# Reading a CowN binding site through its one tryptophan

The target has a single tryptophan, and it lies on an exposed helical face with an arginine and a tyrosine close by, a patch where an aromatic side chain from a binder can settle. The target is the N(2)-fixation sustaining protein CowN from Rhodobium, and the stretch modelled here may be only one domain of it. The binder is an antibody Fv, a heavy and a light variable domain. Everything said below about structure or binding was computed by structure prediction, and none of it was measured.

Target sequence: MDRYVTFKGLDCDGDADRLIARLKELSGRGTGSRWEAYFTDKLAQNARMGQDHLFFVGAHVNTLRSFFEECDDADALELLDHLELNCC

Starting binder, heavy then light: VH: QVQLPESGPRLVKPSETLSLTCSVSGESVSSKDYYWTWIRQHPGKGLEWIGNIRGPRLIYYSPSLKTRLTISIDTSKNQFYLRLNSATAADTAVYYCARQSRIEIDEFTSLRAMDVWGQGTTVTVSS VL: DIVMTQSPLSLPVTPGEPASISCRSSQSLEELFGYYGLDWYLQKPGQSPQLLIYLASIRFSGVPDRFSGSGSGTYFTLKISRVEAEDVGVYYCMQSWRYPYTFGQGTKVEIK

The predicted pose of the binder on its target:
Amino acid sequence: MDRYVTFKGLDCDGDADRLIARLKELSGRGTGSRWEAYFTDKLAQNARMGQDHLFFVGAHVNTLRSFFEECDDADALELLDHLELNCC
Amino acid sequence: QVQLPESGPRLVKPSETLSLTCSVSGESVSSKDYYWTWIRQHPGKGLEWIGNIRGPRLIYYSPSLKTRLTISIDTSKNQFYLRLNSATAADTAVYYCARQSRIEIDEFTSLRAMDVWGQGTTVTVSS
Amino acid sequence: DIVMTQSPLSLPVTPGEPASISCRSSQSLEELFGYYGLDWYLQKPGQSPQLLIYLASIRFSGVPDRFSGSGSGTYFTLKISRVEAEDVGVYYCMQSWRYPYTFGQGTKVEIK
Repeated sequence: MDRYVTFKGLDCDGDADRLIARLKELSGRGTGSRWEAYFTDKLAQNARMGQDHLFFVGAHVNTLRSFFEECDDADALELLDHLELNCC
Repeated sequence: QVQLPESGPRLVKPSETLSLTCSVSGESVSSKDYYWTWIRQHPGKGLEWIGNIRGPRLIYYSPSLKTRLTISIDTSKNQFYLRLNSATAADTAVYYCARQSRIEIDEFTSLRAMDVWGQGTTVTVSS
Repeated sequence: DIVMTQSPLSLPVTPGEPASISCRSSQSLEELFGYYGLDWYLQKPGQSPQLLIYLASIRFSGVPDRFSGSGSGTYFTLKISRVEAEDVGVYYCMQSWRYPYTFGQGTKVEIK
């Protein structure tokens, strides 16, 4: 698949929303318990500051990557890489 | 001891595909603790990160090479591979494979450095 | 891409003297909890690179304690307290904070 770099059909906000939904789903499981408290706090801070999910993803790329690696969630990691490359 | 010998043709003609194999011993290529990495070094110049892989799906490519580059893994042979299509003289380099550790060192921090390197293999792209 | 700039590019040294190499990044490399995504490698003549320092300041296993790393934000330093003949080679910093990972140009350390 060779999508044009200038192709403007990207849905960065939608993709960020999907990643954060996946984050919330996975962080409540046993392997992500320490991450649940961390991300719950950071998402609440982000919302209080009026920032959206795309801003959150850009600010936390490395911790998000570490989390999804620990979960072994290849779909989430591919989505994160897409967001990092095309949206942040 | 973990070892990462590189192998493949030393001479590649322009427009052909540069193909290299890294044979991993002493460690499983399917380990979740590691990404498997290609790095190259042009003559008389510095190091360039090419890309890495963990399992068949978690792959990242250098943007400058992405359109020509494929990295893949074969867990049954304990090997990972580099394919670079449409080779040019600019692709002449020493190619290294390396193991990138992702072992956790703190609550939320992991190592990301290349802690084991192959010996390197020189590939010349010339007519 | 994050640009990594090393200084100096050539560093002739006398054995027993200290040496210092700097590395600047075009963006902050700050991780959580005061760690930085900056690693140092040494490539001795005719050899593959080898890891010296990771996360800016942590010595890799087996690396002599005469090597130390420091720095924060966008400016990092590798120091050798007393250079030995075996320390000659090219030193590279690399950022491992964001893809694509990028190296500095290298600093060639040689005996004068």

Numbers run sequentially along each chain, not by an antibody scheme. In the starting model, heavy Phe108 covered target Arg34, Trp35 and Tyr38. Further along, the target turned acidic: heavy Arg54 paired with target Asp72, and heavy Arg57 with target Asp75 and Glu78. Between these regions lay a more polar strip, including target Asn62, Thr63, Ser66 and Glu69, met by the third loops of both chains.

## Around Asn62 and Glu69

Owing to tyrosine in place of heavy Arg112 and phenylalanine in place of light Trp97, the complex was predicted to strengthen, and this mutant became the current lead. Heavy Arg112, in the third heavy loop, had made only marginal contact with target Asn62. The new tyrosine hydrogen-bonded to target Glu69 and lay against it. Light Phe97 kept the hydrogen bond that the backbone at this position makes to target Asn62. The binding pose also shifted, and heavy Arg102 lost its salt bridge with Glu69. A polar aromatic residue probably suits this spot, but the two mutations came together and cannot be credited separately.

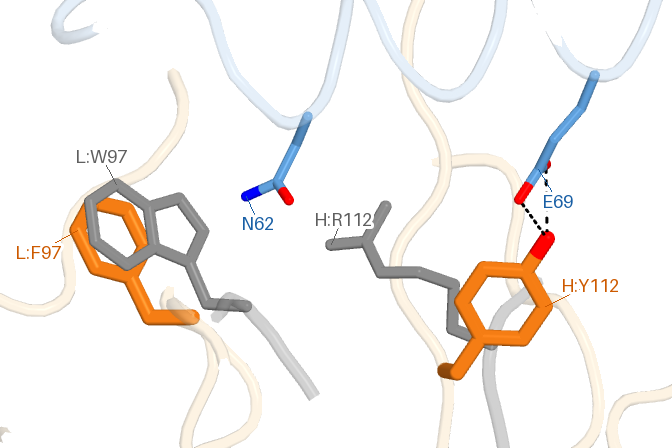
Close-up of tyrosine in place of heavy Arg112 and phenylalanine in place of light Trp97, old side chains in gray, new ones in orange, and target Asn62 and Glu69 in blue. Dashes in these pictures mark polar contacts in a single prediction; a bond that most other predictions lack is treated as absent in the text.

## The tryptophan patch and the acidic edge

The affinity of the mutant with leucine in place of heavy Phe108 probably sank below that of the current lead, which was kept. Phenylalanine had rested on target Arg34, Trp35 and Tyr38, and leucine still reached all three. What leucine lacks is the aromatic ring, and the likely reading is that this patch rewards a flat aromatic face more than it does greasy bulk alone.

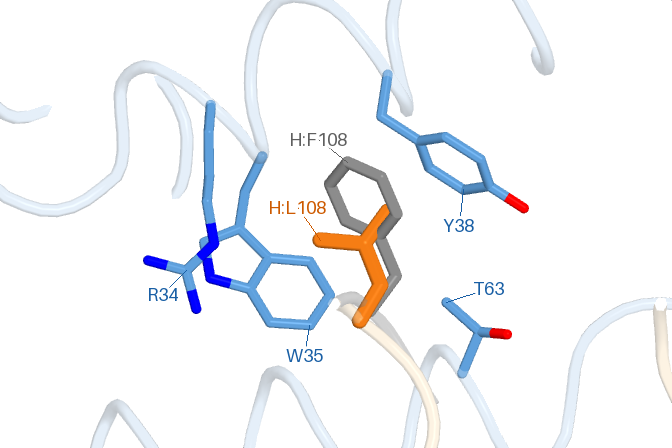
Close-up of leucine in place of heavy Phe108, with target Arg34, Trp35, Tyr38 and Thr63.

Predicted affinity for the target after threonine in place of heavy Arg57 and valine in place of heavy Leu111 was greatly reduced, so the current lead stood. In that lead, Arg57, in the second heavy loop, lay against target Ala74 and formed a salt bridge with target Asp75, while Leu111 touched target Asn62. The mutant could not be placed on the target with any confidence, so it has no new contacts to compare. Threonine carries no charge to answer Asp75, which may be much of the trouble, though the valine could have contributed.

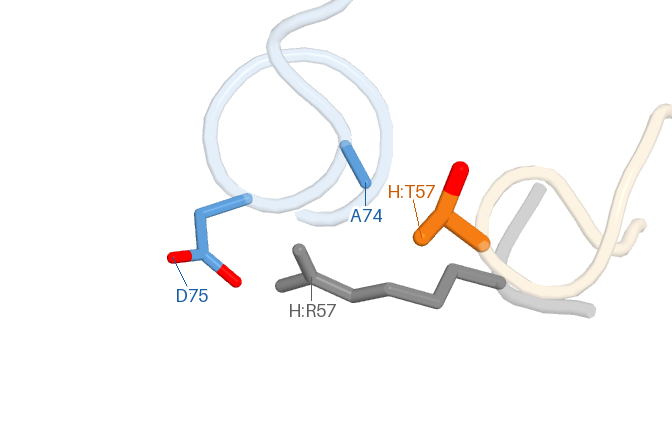
Close-up of threonine in place of heavy Arg57, laid onto the earlier design's pose, with target Ala74 and Asp75.

Isoleucine in place of heavy Phe108, together with leucine in place of light Glu31, made a much worse binder by prediction, and the current lead was retained. Again the model gave no reliable placement. Phe108 had covered the tryptophan patch, and light Glu31, in the first light loop, had hydrogen-bonded to target Asn62. Isoleucine has no aromatic ring and leucine cannot form that side-chain hydrogen bond, so either loss could matter. The pair does not say which weighed more.

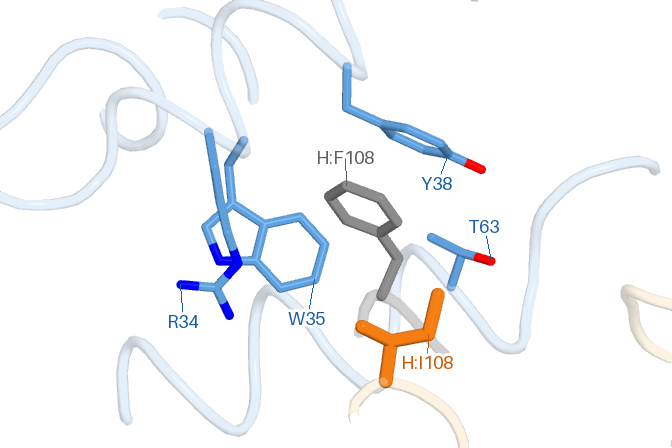
Close-up of isoleucine in place of heavy Phe108, laid onto the earlier design's pose, with target Arg34, Trp35, Tyr38 and Thr63.

## The third heavy loop against Ser66 and Glu69

Versus the current lead, the mutant with tyrosine in place of heavy Ser110 and arginine in place of heavy Tyr112 was predicted to bind worse, and it was set aside. The backbone at Ser110 had hydrogen-bonded to target Ser66. Tyr110 instead hydrogen-bonded to target Arg34 and leaned on Ser66, while Arg112 turned to Asn62 and Ser66, giving up the tyrosine's contacts with Glu69. Several salt bridges appeared elsewhere, including heavy Arg102 with Glu69, but heavy Thr109 lost its contacts with Asn62 and Thr63. The added charge pairs apparently did not make up for what was lost, and the two mutations cannot be separated.

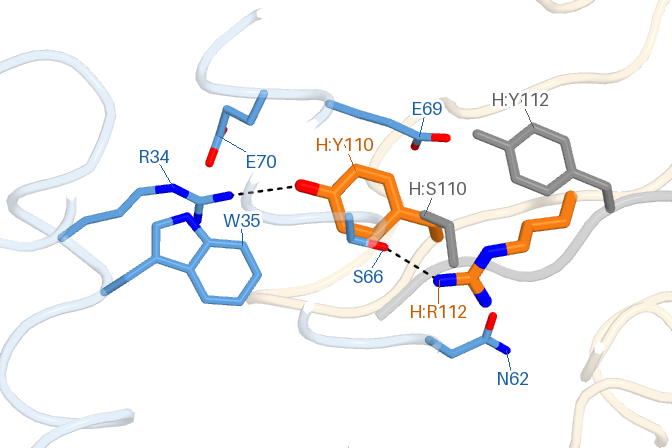
Close-up of tyrosine in place of heavy Ser110 and arginine in place of heavy Tyr112, with target Arg34, Trp35, Asn62, Ser66, Glu69 and Glu70.

## Heavy Tyr35 and light Phe97

Once tryptophan in place of heavy Tyr35 and leucine in place of light Phe97 were in the sequence, affinity was expected to be far lower, and the current lead remained. Heavy Tyr35, in the first heavy loop, had hydrogen-bonded to target Glu69 and lain against it. Light Phe97 had met Asn62 through its backbone. No trustworthy pose emerged for the mutant. Tryptophan is bulkier and lacks tyrosine's hydroxyl, while leucine gives up an aromatic ring; either change might have hurt.

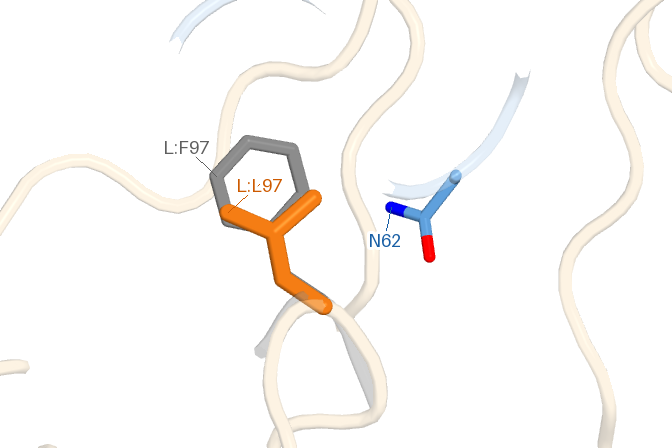
Close-up of leucine in place of light Phe97, with target Asn62.

Owing to serine in place of heavy Arg102 and aspartate in place of light Phe97, the complex was predicted to weaken severely, and the current lead carried on. Arg102 had no steady contact with the target in that lead, whereas light Phe97 still held its backbone hydrogen bond to Asn62. The model again failed to settle on a pose. Putting a negative charge where an aromatic side chain had been is the more suggestive of the two changes, but the pairing leaves this unproven.

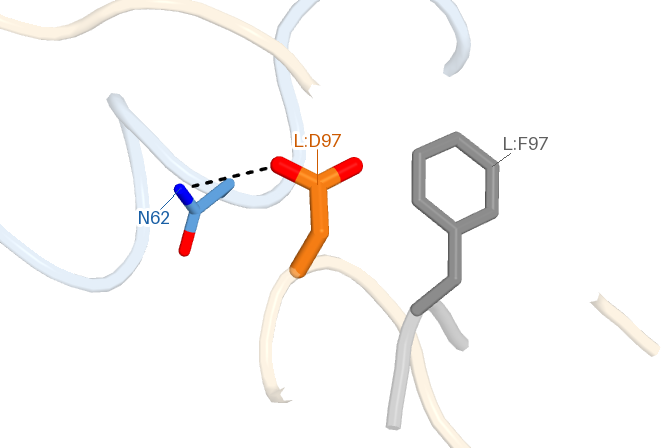
Close-up of aspartate in place of light Phe97, with target Asn62.

## The small nonpolar patch at Ala74 and Leu77

The affinity of the mutant with isoleucine in place of heavy Leu58 probably rose above that of the current lead, and it took over that role. This residue, in the second heavy loop, rested on target Ala74 and Leu77 both before and after the mutation. Both side chains are nonpolar and equal in size, differing only in where they branch. The contacts therefore do not explain the gain, although a better fit of the branched shape is possible.

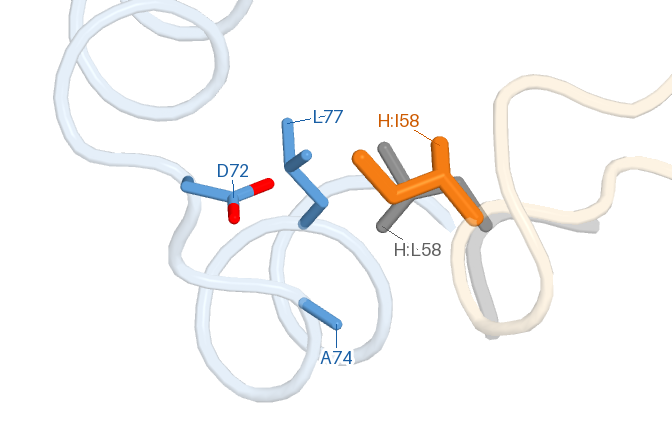
Close-up of isoleucine in place of heavy Leu58, with target Asp72, Ala74 and Leu77.

## Along Asn62 and Thr63

Predicted affinity for the target after leucine in place of heavy Thr109 and asparagine in place of light Tyr36 was about unchanged, so the current lead was not replaced. Heavy Thr109 had touched target Asn62 and Thr63 and hydrogen-bonded to Thr63. Leucine kept the touching contacts but not the hydrogen bond. Light Tyr36 had no steady contact with the target, and neither did its asparagine replacement. Leucine's larger nonpolar surface may have offset the lost hydrogen bond.

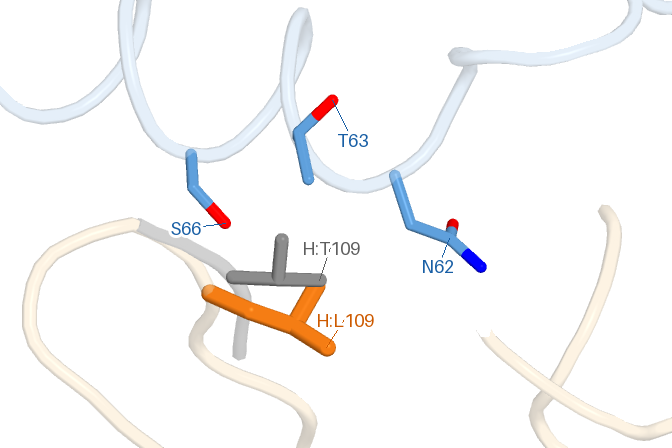
Close-up of leucine in place of heavy Thr109, with target Asn62, Thr63 and Ser66.

Threonine in place of heavy Ser110, joined by leucine in place of light Gly37, made a far worse binder by prediction, and the current lead was kept. The backbone at heavy position 110 still hydrogen-bonded to Ser66. Light Gly37, in the first light loop, had not touched the target steadily, and its leucine only grazed Asn62. Heavy Thr109, however, lost its contact with Asn62 and its hydrogen bond to Thr63. This mutant alone cannot say which mutation was responsible.

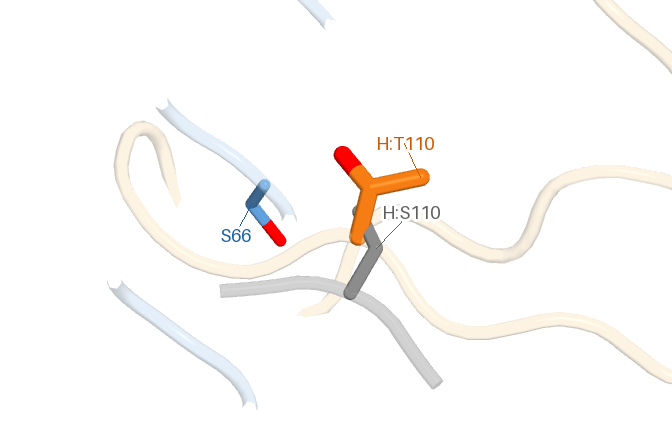
Close-up of threonine in place of heavy Ser110, with target Ser66.

Versus the current lead, the mutant with leucine in place of light Gly37 as its only mutation was predicted to bind far worse, and it was dropped. The leucine again made just a slight contact with Asn62. Heavy Arg54 exchanged its salt bridge with target Asp72 for one with Glu69, and heavy Thr109 no longer rested on Thr63. Glycine has no side chain, so the added bulk probably disturbed the loop or its surroundings, a cost larger than the few changed contacts reveal.

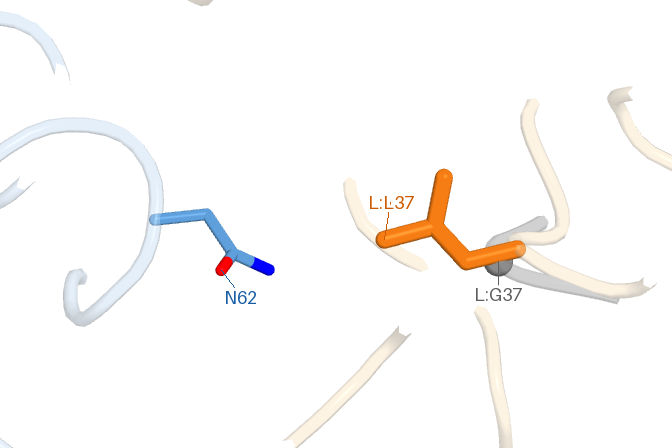
Close-up of leucine in place of light Gly37, with target Asn62.

Once asparagine in place of heavy Asp106 and leucine in place of heavy Thr109 were in the sequence, affinity was expected to be higher, and this mutant became the current lead. Position 106 had no steady contact with the target before or after. Leu109 stayed on Asn62 and Thr63 without threonine's hydrogen bond. New contacts appeared nearby: heavy Glu107 on Arg34, light Leu32 on His60, and light Phe33 on Tyr38. Nonpolar bulk at 109 may have helped, but the same leucine had brought no clear change beside a different partner, so the credit stays shared.

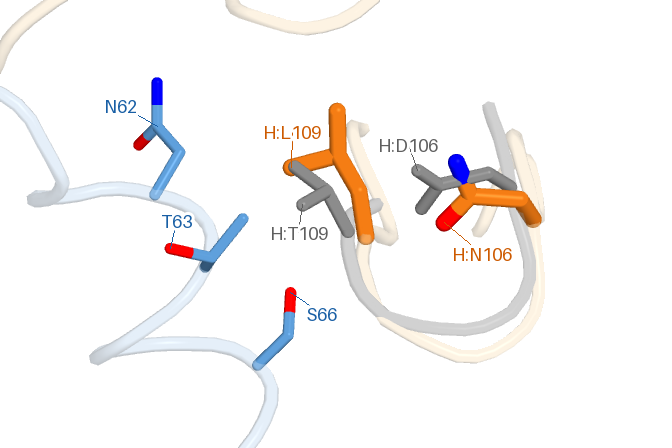
Close-up of leucine in place of heavy Thr109 and asparagine in place of heavy Asp106, with target Asn62, Thr63 and Ser66.

## Ser66 and the outlying loops

Owing to asparagine in place of heavy Asp33 and threonine in place of light Ile58, the complex was predicted to hold about as well as before, and the current lead stayed. Neither position touched the target steadily with either residue. That distance is the simplest explanation for the small effect.

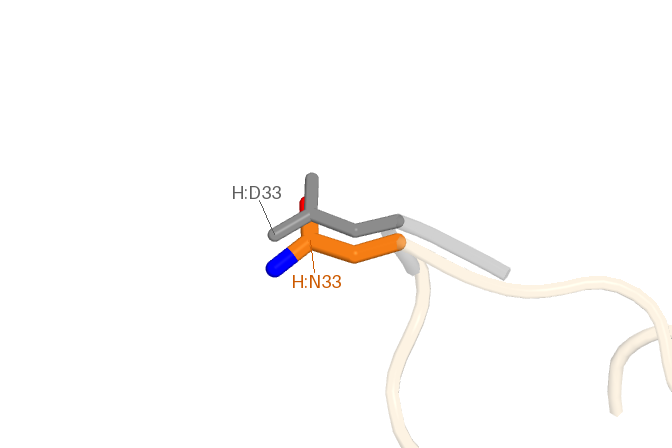
Close-up of asparagine in place of heavy Asp33, with no target residue near enough to be drawn.

The affinity of the mutant with threonine in place of heavy Ser110 and threonine in place of light Ile58 probably stayed about level with that of the current lead, which was retained. The hydrogen bond to Ser66 comes from the backbone at heavy position 110, and it survived. Light position 58 remained out of contact.

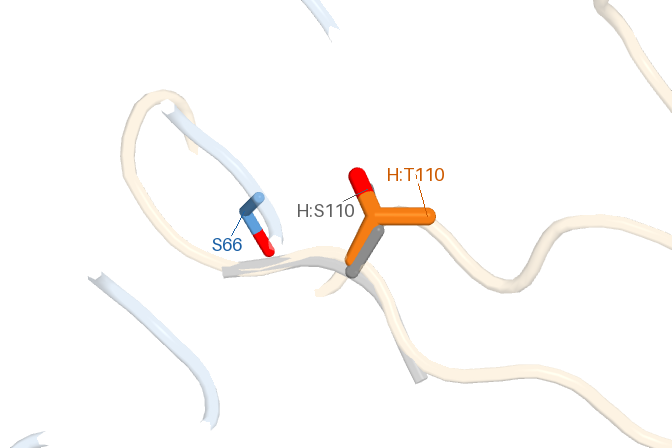
Close-up of threonine in place of heavy Ser110, with target Ser66, in the mutant that also changed light Ile58.

Predicted affinity for the target after threonine in place of heavy Ser110, this time alone, was about unchanged, and the current lead held. The backbone hydrogen bond to Ser66 was again present. Serine and threonine are both small and polar, which probably explains why they were interchangeable here.

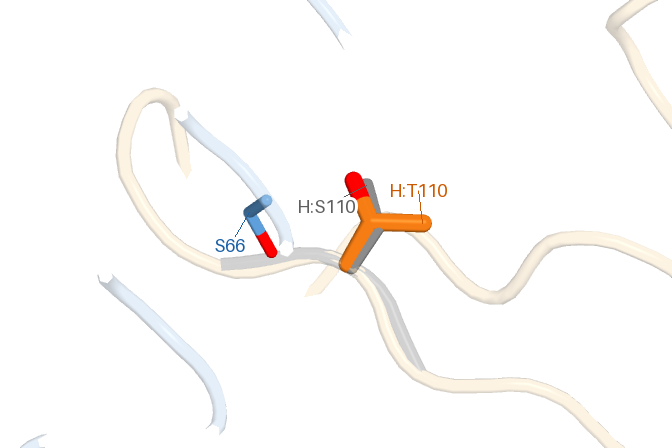
Close-up of threonine in place of heavy Ser110 as the only mutation, with target Ser66.

Threonine in place of heavy Ser110, with alanine in place of light Phe60, made no clear change in predicted binding, and the current lead was not displaced. The bond to Ser66 persisted, and light position 60 had no steady contact either way. Light Leu32 gained a contact with Thr63, without evident benefit.

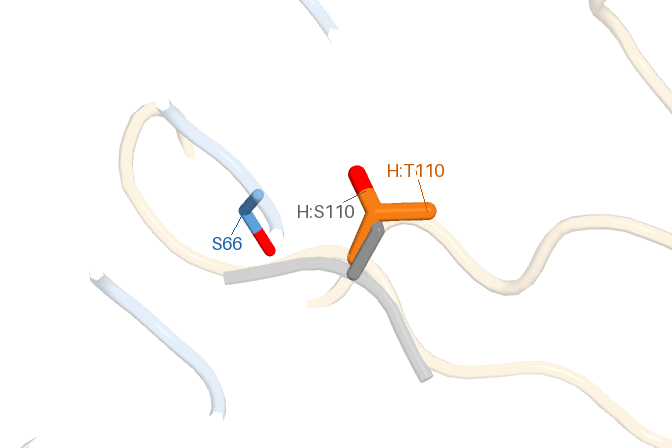
Close-up of threonine in place of heavy Ser110, with target Ser66, in the mutant that also changed light Phe60.

## The finished interface

The overall best was the mutant that introduced heavy Asn106 and Leu109, which also carried heavy Tyr112, heavy Ile58 and light Phe97 from earlier leads. It was predicted to bind far better than the starting design, with a confidently modelled interface.

Final binder, heavy then light: VH: QVQLPESGPRLVKPSETLSLTCSVSGESVSSKDYYWTWIRQHPGKGLEWIGNIRGPRIIYYSPSLKTRLTISIDTSKNQFYLRLNSATAADTAVYYCARQSRIEINEFLSLYAMDVWGQGTTVTVSS VL: DIVMTQSPLSLPVTPGEPASISCRSSQSLEELFGYYGLDWYLQKPGQSPQLLIYLASIRFSGVPDRFSGSGSGTYFTLKISRVEAEDVGVYYCMQSFRYPYTFGQGTKVEIK

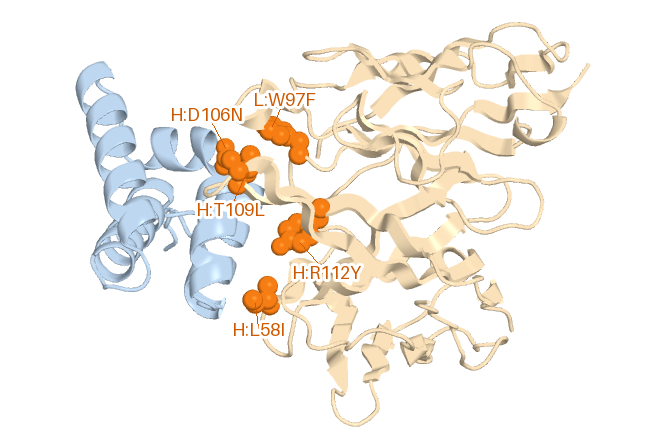
The whole final complex, with the target in pale blue, the binder in pale orange, and the side chains that differ from the start as orange spheres.

## What this target wants from a binder

The predictions favor an aromatic side chain over target Arg34, Trp35 and Tyr38. Heavy Phe108 filled that role; leucine was predicted to be worse there, and isoleucine did much worse in a paired mutant. Near the acidic edge they favor positive charge, with heavy Arg54 and Lys32 facing Asp72 and heavy Arg57 facing Asp75. Losing Arg57 accompanied a large predicted drop, though another mutation came with it.

At Glu69, tyrosines at heavy 35 and 112 look well suited. Tyrosine was favored over arginine at 112 in both directions of exchange, but always with a second mutation present. Beside Ala74 and Leu77, isoleucine at heavy 58 is the clearer preference, since it was tested alone. Leucine at heavy 109 is acceptable against Asn62 and Thr63, and perhaps helpful.

Phenylalanine at light 97 is a sensible choice, while leucine and aspartate there appeared only in mutants predicted to fail badly. Light Gly37 should stay glycine, because leucine alone was predicted to be very costly. At heavy 110, a small polar residue that keeps the backbone bond to Ser66 is enough, and serine and threonine served about equally. Positions out of contact with the target, such as heavy 33 and light 58, offered little to gain, but light Gly37 shows that a residue with no steady contact can still matter.